Q: The starting design is a nanobody against an antibiotic biosynthesis monooxygenase from Hyphomonadaceae.

Target: MIGVTAKLEIQDGKQEEFEAIAKELVAKVNANEEGCLMYQLFKTQNSKTSYVFMEQYNSIDAIITHGKTEYFQAAQQKLGGCLAGAPVIEMHDLIG

Starting nanobody: EVQLVESGGGLVKPGGSLRLSCAASGFALDEVNMAWFRQAPGKEREFVSAIRSDGSIYYARSVKGRFTISRDNAKNSLYLQMNSLRAEDTAVYYCAAAFQGGPIDSVETIQYWGQGTLVTVSS

Predicted complex (target, then binder):
């Protein structure tokens, strides 16, 4: 079991565009990826522009599969125009 | 368990050559984006070269023409052939893996790092 957090900073004024694209991605991941146990978007409290994807996968191969899906790659291209900087991605081992 | 283990660093004179290796375990390295980064003393970690899962190859301008990235899928290993070495190539070199796309030349999108191997270019 591997947890992933992807922290995103969004350009001010582009939050609605970002959320629309990201919500569609969340729906597709949850509908199609059996190896993905959690895939959810959160807006960071006390910030207008900070978001985090919180994800859980049953294996490294499930993470690789997620990265190769057409809908994830398409979403990445669309979201690039909304980002204020590079995403910060961290991997976590399940402890409890 | 994902591991990246670099080797092949050492002391070399200017104009010399070294070949760095990175052994990957826990995943098939041809299914993900692989890169070399380096960090000189007192500087930020910087991009050197990458090979994406589709085989596309990229180099930093400062090393293009002198360094060659390659991979051997049977050995699950990444290589960096460094020729015509200069004093400014002195750095710790890191093997890097990105599983989920994004800019390959950005430290923040790298998901796994090796421990690094030191390359010293000195007279």
């Amino acid at each position: 079991m591997i947890g992933v957090t992807a922290k995103l900073e969004i350009q001010d004024g582009k939050q609605e565009e970002f959320e629309a694209i990201a919500k569609e991605l969340v729906a597709k991941v949850n509908a199609n990826e059996e190896g993905c146990l959690m895939y959810q978007l959160f807006k960071t409290q006390n910030s207008k522009t900070s978001y985090v994807f919180m994800e859980q996968y049953n294996s490294i191969d499930a993470i690789i599969t997620h990265g190769k899906t057409e809908y994830f790659q398409a979403a990445q291209q669309k979201l690039g125009g909304c980002l204020a900087g590079a995403p910060v991605i961290e991997m976590h081992d399940l402890i409890g | 368990e994902v591991q990246l283990v670099e080797s092949g660093g050492g002391l070399v004179k200017p104009g010399g050559s070294l070949r760095l290796s990175c052994a990957a375990s826990g995943f098939a390295l041809d299914e993900v984006n692989m890169a070399w980064f380096r960090q000189a003393p007192g500087k930020e970690r910087e991009f050197v070269s990458a090979i994406r899962s589709d085989g596309s190859i990229y180099y930093a301008r400062s090393v293009k023409g002198r360094f060659t990235i390659s991979r051997d899928n049977a050995k699950n290993s990444l290589y960096l052939q460094m020729n015509s070495l200069r004093a400014e190539d002195t750095a710790v070199y890191y093997c890097a893996a990105a599983f989920q796309g994004g800019p390959i030349d950005s430290v923040e999108t790298i998901q796994y790092w090796g421990q690094g191997t030191l390359v010293t270019v000195s007279s």

How does it sit on the target?

A: It has no reliably predicted placement. All structures and binding effects here are computed, not measured. Residues are numbered sequentially along each chain, without an antibody scheme.

Q: If Gln100→Tyr is made in the binder's CDR3, would you expect a stronger or weaker binder?

A: Stronger, by prediction, and this mutant becomes the working design. A defined pose emerges, with the ring among target Val4, Ile63, His66, Phe72 and Ile89 and a hydrogen bond to target Glu55. Tyrosine seems to suit a largely hydrophobic pocket that also offers a polar partner.

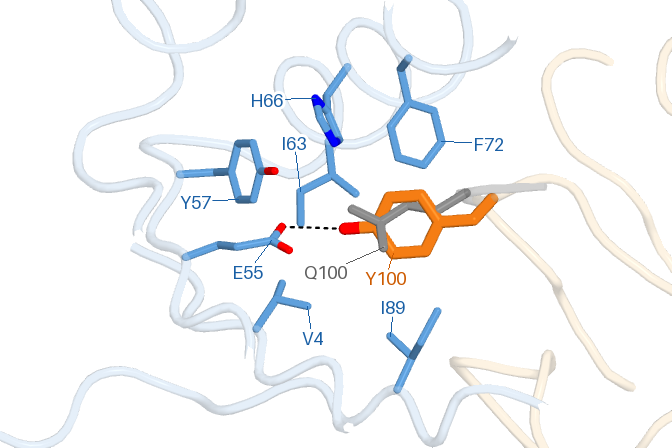
Gln100→Tyr, with the old side chain gray, the new one orange, and target residues including Glu55, His66 and Phe72 blue. In every panel, a dashed line is a polar contact in that particular model; the description keeps to bonds found in a majority of the models.

Q: Will Phe27→Tyr + Tyr112→Phe let the binder engage more strongly?

A: No, less strongly in the prediction, and the pose becomes uncertain. In the working design, CDR1's Phe27 grazes target Ile64, while CDR3's Tyr112 rests against target Ile60 and Met91. One ring gains a hydroxyl and the other loses one; either could be responsible.

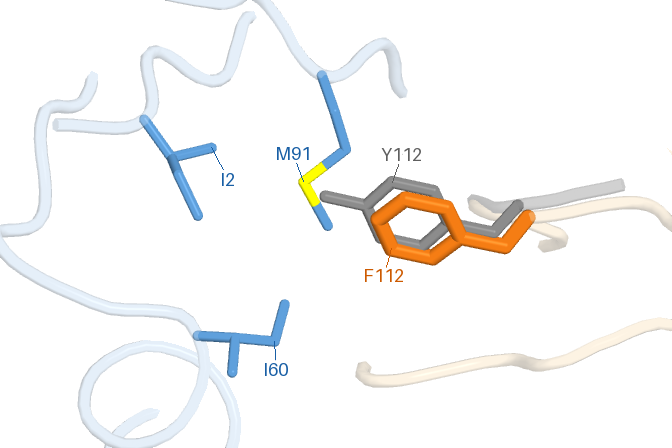
Tyr112→Phe beside target Ile2, Ile60 and Met91.

Q: Does the Phe99→Leu + Gly102→Pro + Ser106→Lys mutant bind less or more avidly than the working design?

A: About equally, as modelled, so these CDR3 replacements are not kept. Leucine holds target Ile60 and Ile63 but loses Ile64, while proline and lysine make fuller contact with target Gln76 and Ala86, respectively. Losses and gains may cancel.

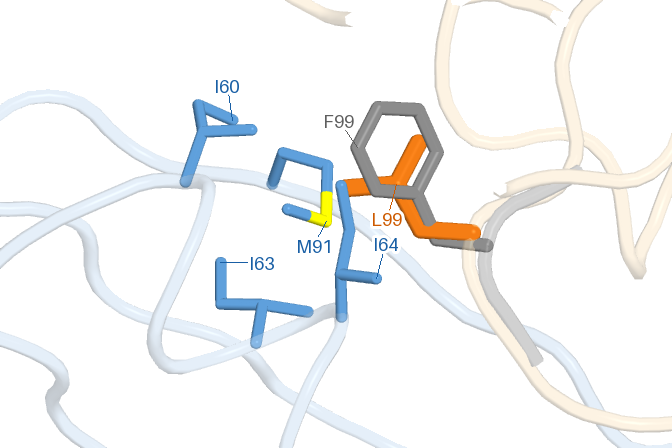
Phe99→Leu with target Ile60, Ile63, Ile64 and Met91.

Q: With Gly26→Pro + Phe99→Arg + Tyr100→Asp, would you call the result stronger or weaker?

A: Far weaker in predicted binding, with no dependable placement. CDR1's Gly26 only brushes target Ile60, but binder Phe99 covers three helix isoleucines and Tyr100 fills the pocket. Putting charges on those hydrophobic surfaces is probably costly, though no replacement is isolated.

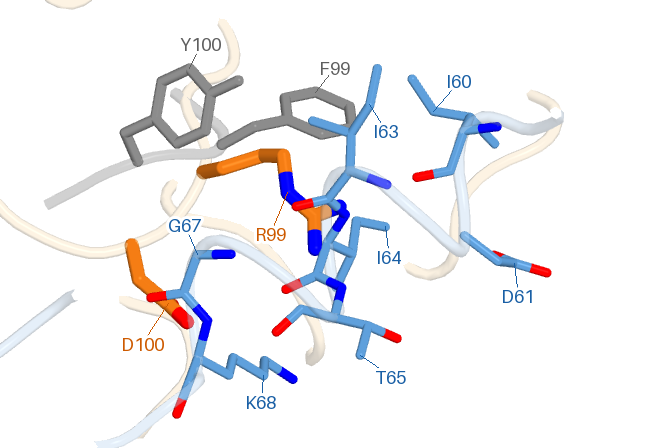
Tyr100→Asp + Phe99→Arg laid onto the working design's pose, near target Ile60, Ile63, Ile64 and Lys68.

Q: Will Gly26→Leu + Tyr100→Glu strengthen engagement?

A: No, computed binding is much weaker, and the pose is unresolved. Glutamate cannot reproduce the ring's contacts and could bring negative charge near target Glu55. That is a plausible cause, although the added bulk at binder position 26 may contribute.

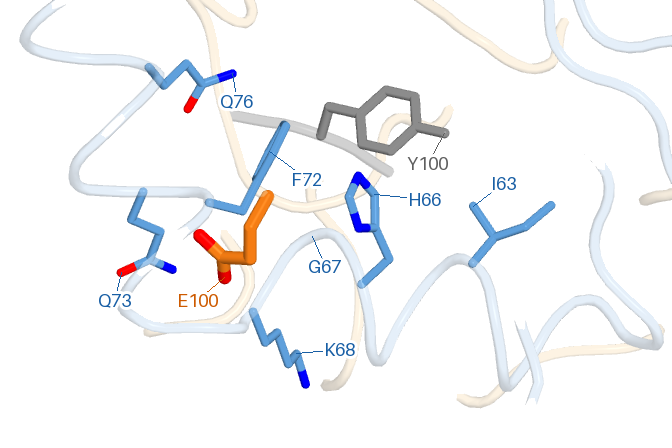
Tyr100→Glu laid onto the working design's pose, near target Ile63, His66 and Phe72.

Q: Is Glu31→Val + Phe99→Arg + Gln111→Ala less or more avid?

A: Far less avid by prediction, without a settled pose. CDR1's Glu31 sits near the like-charged target Asp61 and has a backbone hydrogen bond with target Lys68. Any relief from removing its charge is apparently outweighed, perhaps by losing Phe99's hydrophobic contacts and those of binder Gln111 with target Ile89 and Met91.

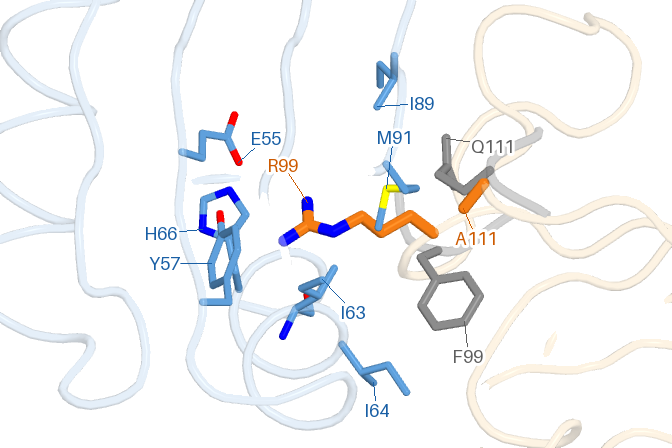
Phe99→Arg + Gln111→Ala laid onto the working design's pose, near target Ile63, Ile64, Ile89 and Met91.

Q: Would Glu31→Asp + Gln111→Trp make a stronger or weaker binder?

A: A weaker one is predicted, and its placement is unclear. Aspartate keeps the negative charge that lies near target Asp61, and tryptophan may be too bulky against target Ile89 and Met91. Their effects cannot be separated.

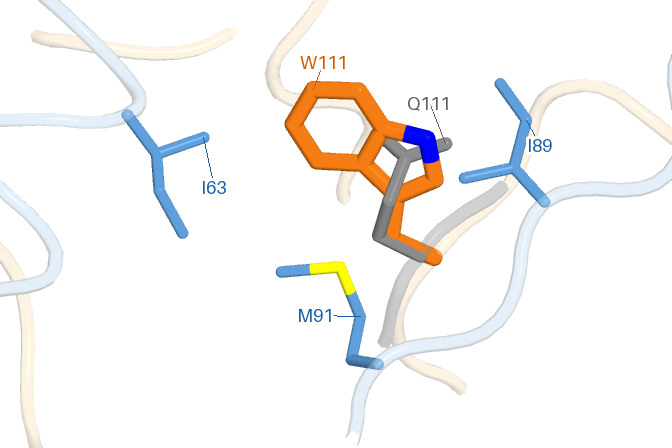
Gln111→Trp with target Ile63, Ile89 and Met91.

Q: Will Tyr100→Ala + Gly101→Tyr let it hold on more strongly?

A: No, less strongly, as computed, and no clear pose remains. Alanine removes the pocket-filling ring. A tyrosine next door, where glycine only skims target Gln76, apparently cannot compensate, and may restrict the loop's shape.

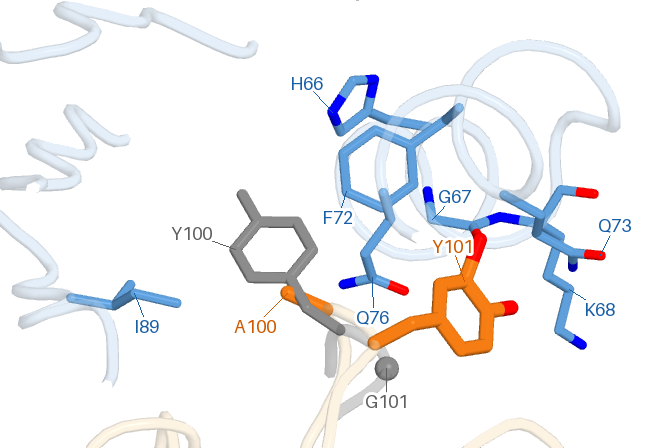
Tyr100→Ala + Gly101→Tyr near target His66, Phe72, Gln76 and Ile89.

Q: Does Tyr112→Met alone bind less or more avidly?

A: Less avidly in the prediction, with an uncertain pose. Methionine is hydrophobic too, so target Ile60 and Met91 seem to prefer tyrosine's broad, rigid shape to a flexible chain.

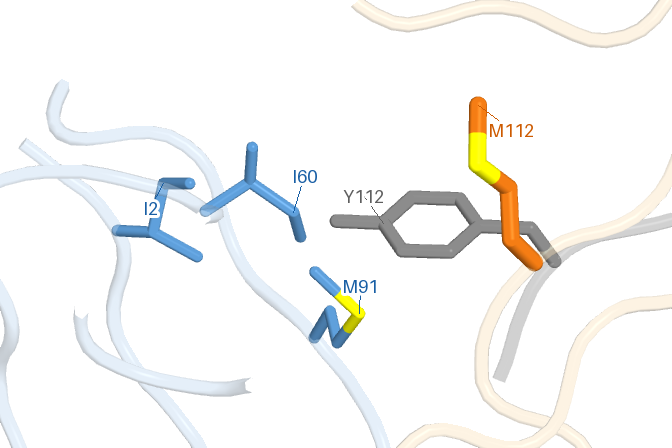
Tyr112→Met beside target Ile2, Ile60 and Met91.

Q: If Ser53→Asp + Gln111→His is made, is the result stronger or weaker?

A: Stronger, as modelled, and both join the working design. In CDR2, Ser53 has no consistent contact, whereas aspartate forms a salt bridge with target Lys68. Histidine keeps glutamine's contacts with target Ile89 and Met91. Elsewhere, binder Tyr100 gains a hydrogen bond to target Tyr57 and contact with Gly67, and binder Glu108 pairs backbone to backbone with target Ile89. The pair may seat the whole loop better.

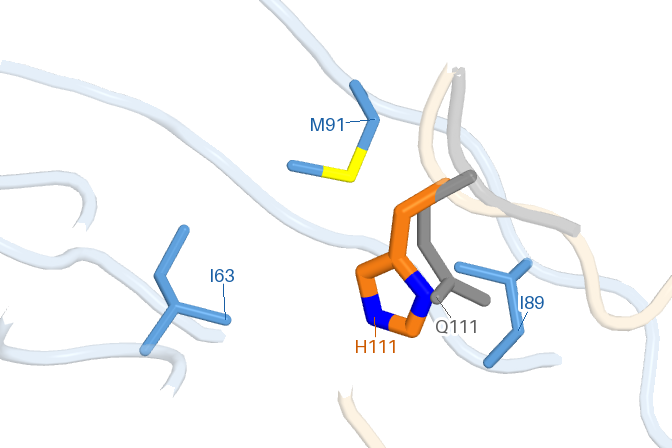
Gln111→His with target Ile63, Ile89 and Met91.

Q: Will Phe27→Ile let the binder engage more strongly?

A: No, predicted binding weakens. Both side chains only graze target Ile60 and Ile64, so the contacts do not explain it. The ring might help support CDR1's shape.

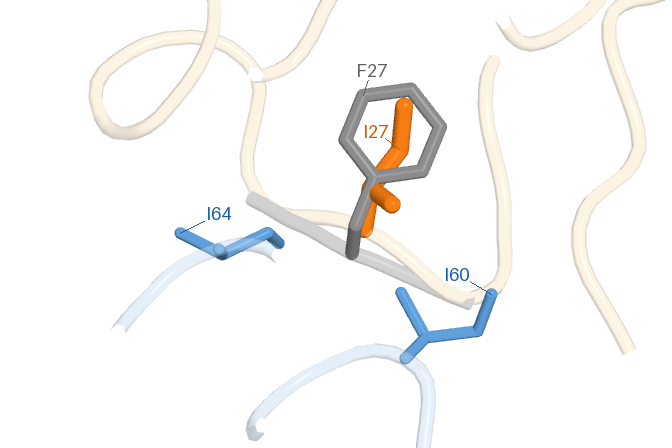
Phe27→Ile near target Ile60 and Ile64.

Q: Is the Glu108→Gln + Ile110→Met mutant less or more avid than the working design?

A: More avid by computation, and both CDR3 replacements carry forward. Glutamine retains the contact with target Val88 and the backbone pairing with Ile89, and adds a hydrogen bond to the backbone of target Ala86. Its amide can donate such a bond, unlike glutamate's carboxylate. Methionine, like isoleucine, hardly reaches target Ile89, so the new bond is a likely but unproven explanation.

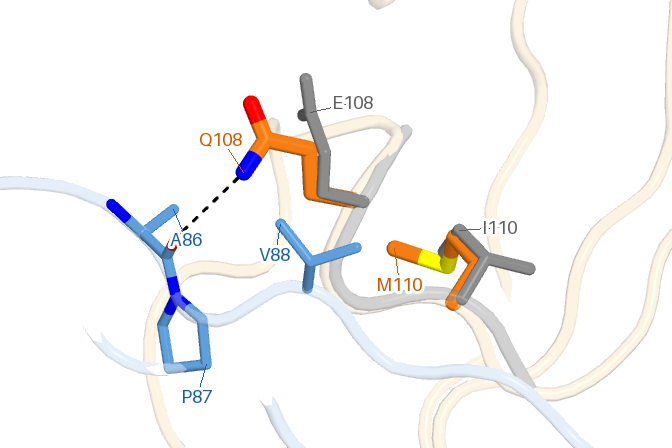
Glu108→Gln + Ile110→Met with target Ala86, Pro87 and Val88.

Q: Would you call Pro103→Phe + Thr109→Ser stronger or weaker?

A: Stronger in the prediction, giving a new working design. Binder Pro103 has no lasting contact, but phenylalanine lies against Leu83, Ala86 and Pro87 in a target loop. Serine exchanges threonine's glancing contacts for a hydrogen bond to the backbone of target Pro87. Binder Gln108 also settles against target Ala86, while Tyr100 loses its bond to target Tyr57. Better coverage of the loop presumably outweighs that loss.

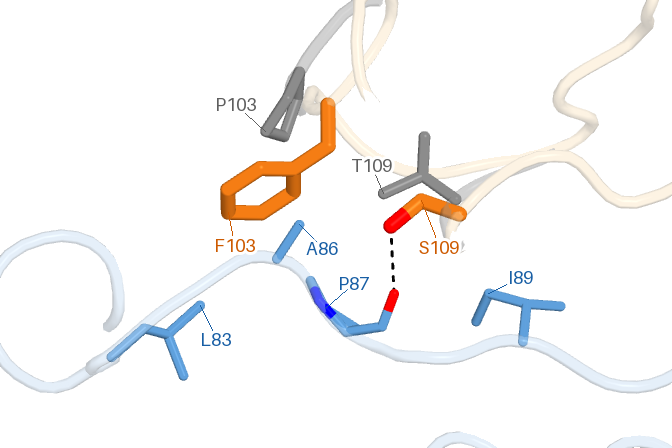
Thr109→Ser + Pro103→Phe with target Leu83, Ala86, Pro87 and Ile89.

Q: Will Val32→Leu + Tyr112→Trp give stronger engagement?

A: No, far weaker engagement is predicted. CDR1's Val32 sits against target Ile64, which leucine only brushes. Tryptophan still contacts target Ile60 and Met91, but binder Phe99 loses target Ile60, and Tyr100 loses its bond to target Glu55. Binder Glu31 trades its closeness to target Asp61 for contact with Ile64. The larger side chains may together shift the central residues out of position.

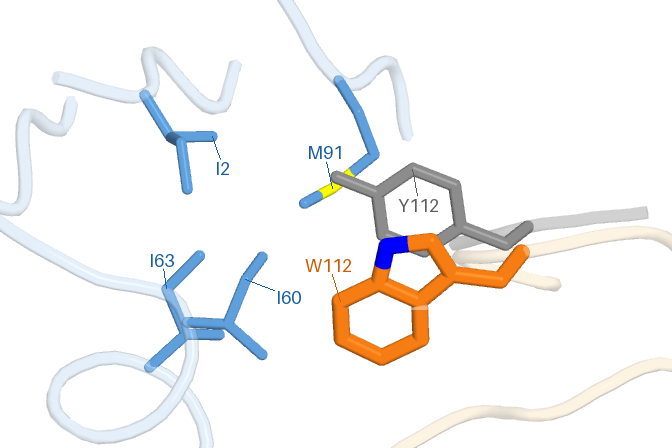
Tyr112→Trp with target Ile2, Ile60, Ile63 and Met91.

Q: Does Tyr58→Lys + Ala98→Gln + Gly102→Pro bind less or more avidly?

A: More avidly, as modelled, and all three are kept. Proline rests against target Gln76, replacing glycine's backbone hydrogen bond, and may stiffen CDR3. Binder positions 58 in CDR2 and 98 in CDR3 make no persistent target contact before or after. The same proline appears in an earlier neutral mutant, so the contacts leave this gain largely unexplained.

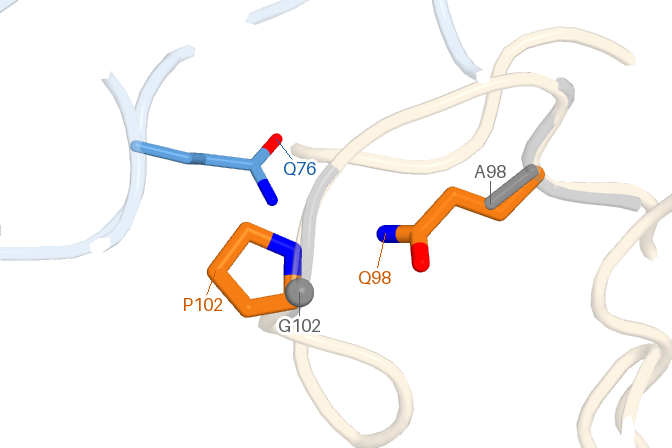
Gly102→Pro + Ala98→Gln with target Gln76.

Q: With Asp54→Ser + Ser106→Lys, would the binder be stronger or weaker?

A: Neither; predicted binding is comparable, and the working design stays. Position 54 in CDR2 has no stable contact either way. Lysine lies more fully against target Ala86, but binder Gln108 loses its hydrogen bond there, possibly an even trade.

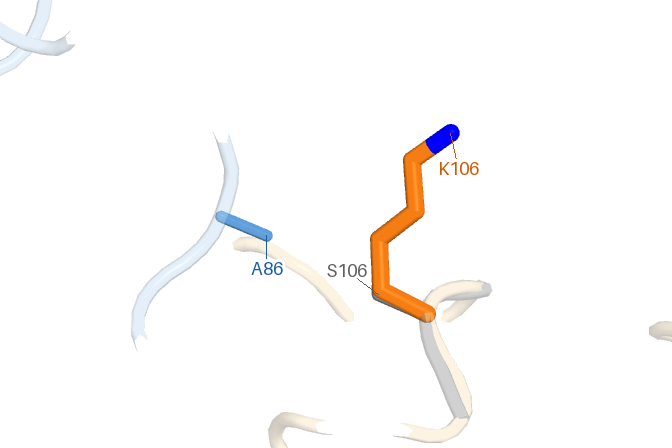
Ser106→Lys beside target Ala86.

Q: Which design comes out best overall?

A: The one carrying Ser53→Asp + Tyr58→Lys + Ala98→Gln + Gln100→Tyr + Gly102→Pro + Pro103→Phe + Glu108→Gln + Thr109→Ser + Ile110→Met + Gln111→His. It is predicted to bind far better than the start, with a confidently modelled interface.

Its sequence: EVQLVESGGGLVKPGGSLRLSCAASGFALDEVNMAWFRQAPGKEREFVSAIRDDGSIKYARSVKGRFTISRDNAKNSLYLQMNSLRAEDTAVYYCAAQFYGPFIDSVQSMHYWGQGTLVTVSS

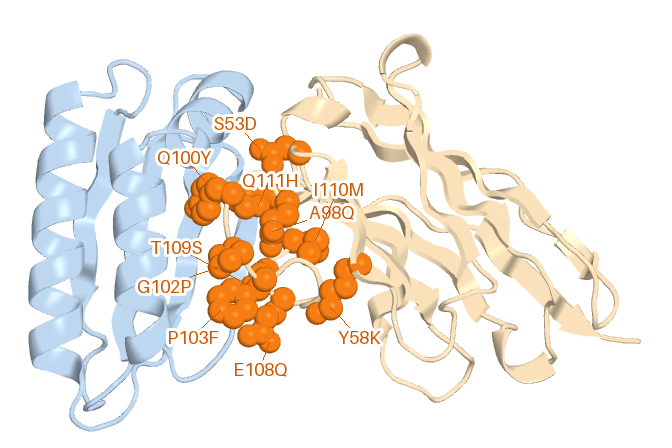
The whole final complex, with the target pale blue, the binder pale orange and side chains that differ from the start as orange spheres.

Q: What does this target want from a binder?

A: The predictions favor aromatic CDR3 side chains on its hydrophobic surfaces. The clearest case is Tyr100, filling the pocket and bonding to target Glu55. Binder Phe99 covers target Ile60, Ile63 and Ile64, and binder Tyr112 spans target Ile60 and Met91.

Around that core, they favor features introduced in combination: Phe103 against the target's Leu83 to Pro87 loop, Gln108 and Ser109 hydrogen-bonding to target backbone, His111 against target Ile89 and Met91, and an acidic Asp53 opposite target Lys68.

They disfavor isoleucine at binder position 27 and methionine at 112. With less certainty about individual causes, they also argue against charges at 99 or 100, moving the tyrosine to 101, tryptophan at 111, and enlarging 32 and 112 together.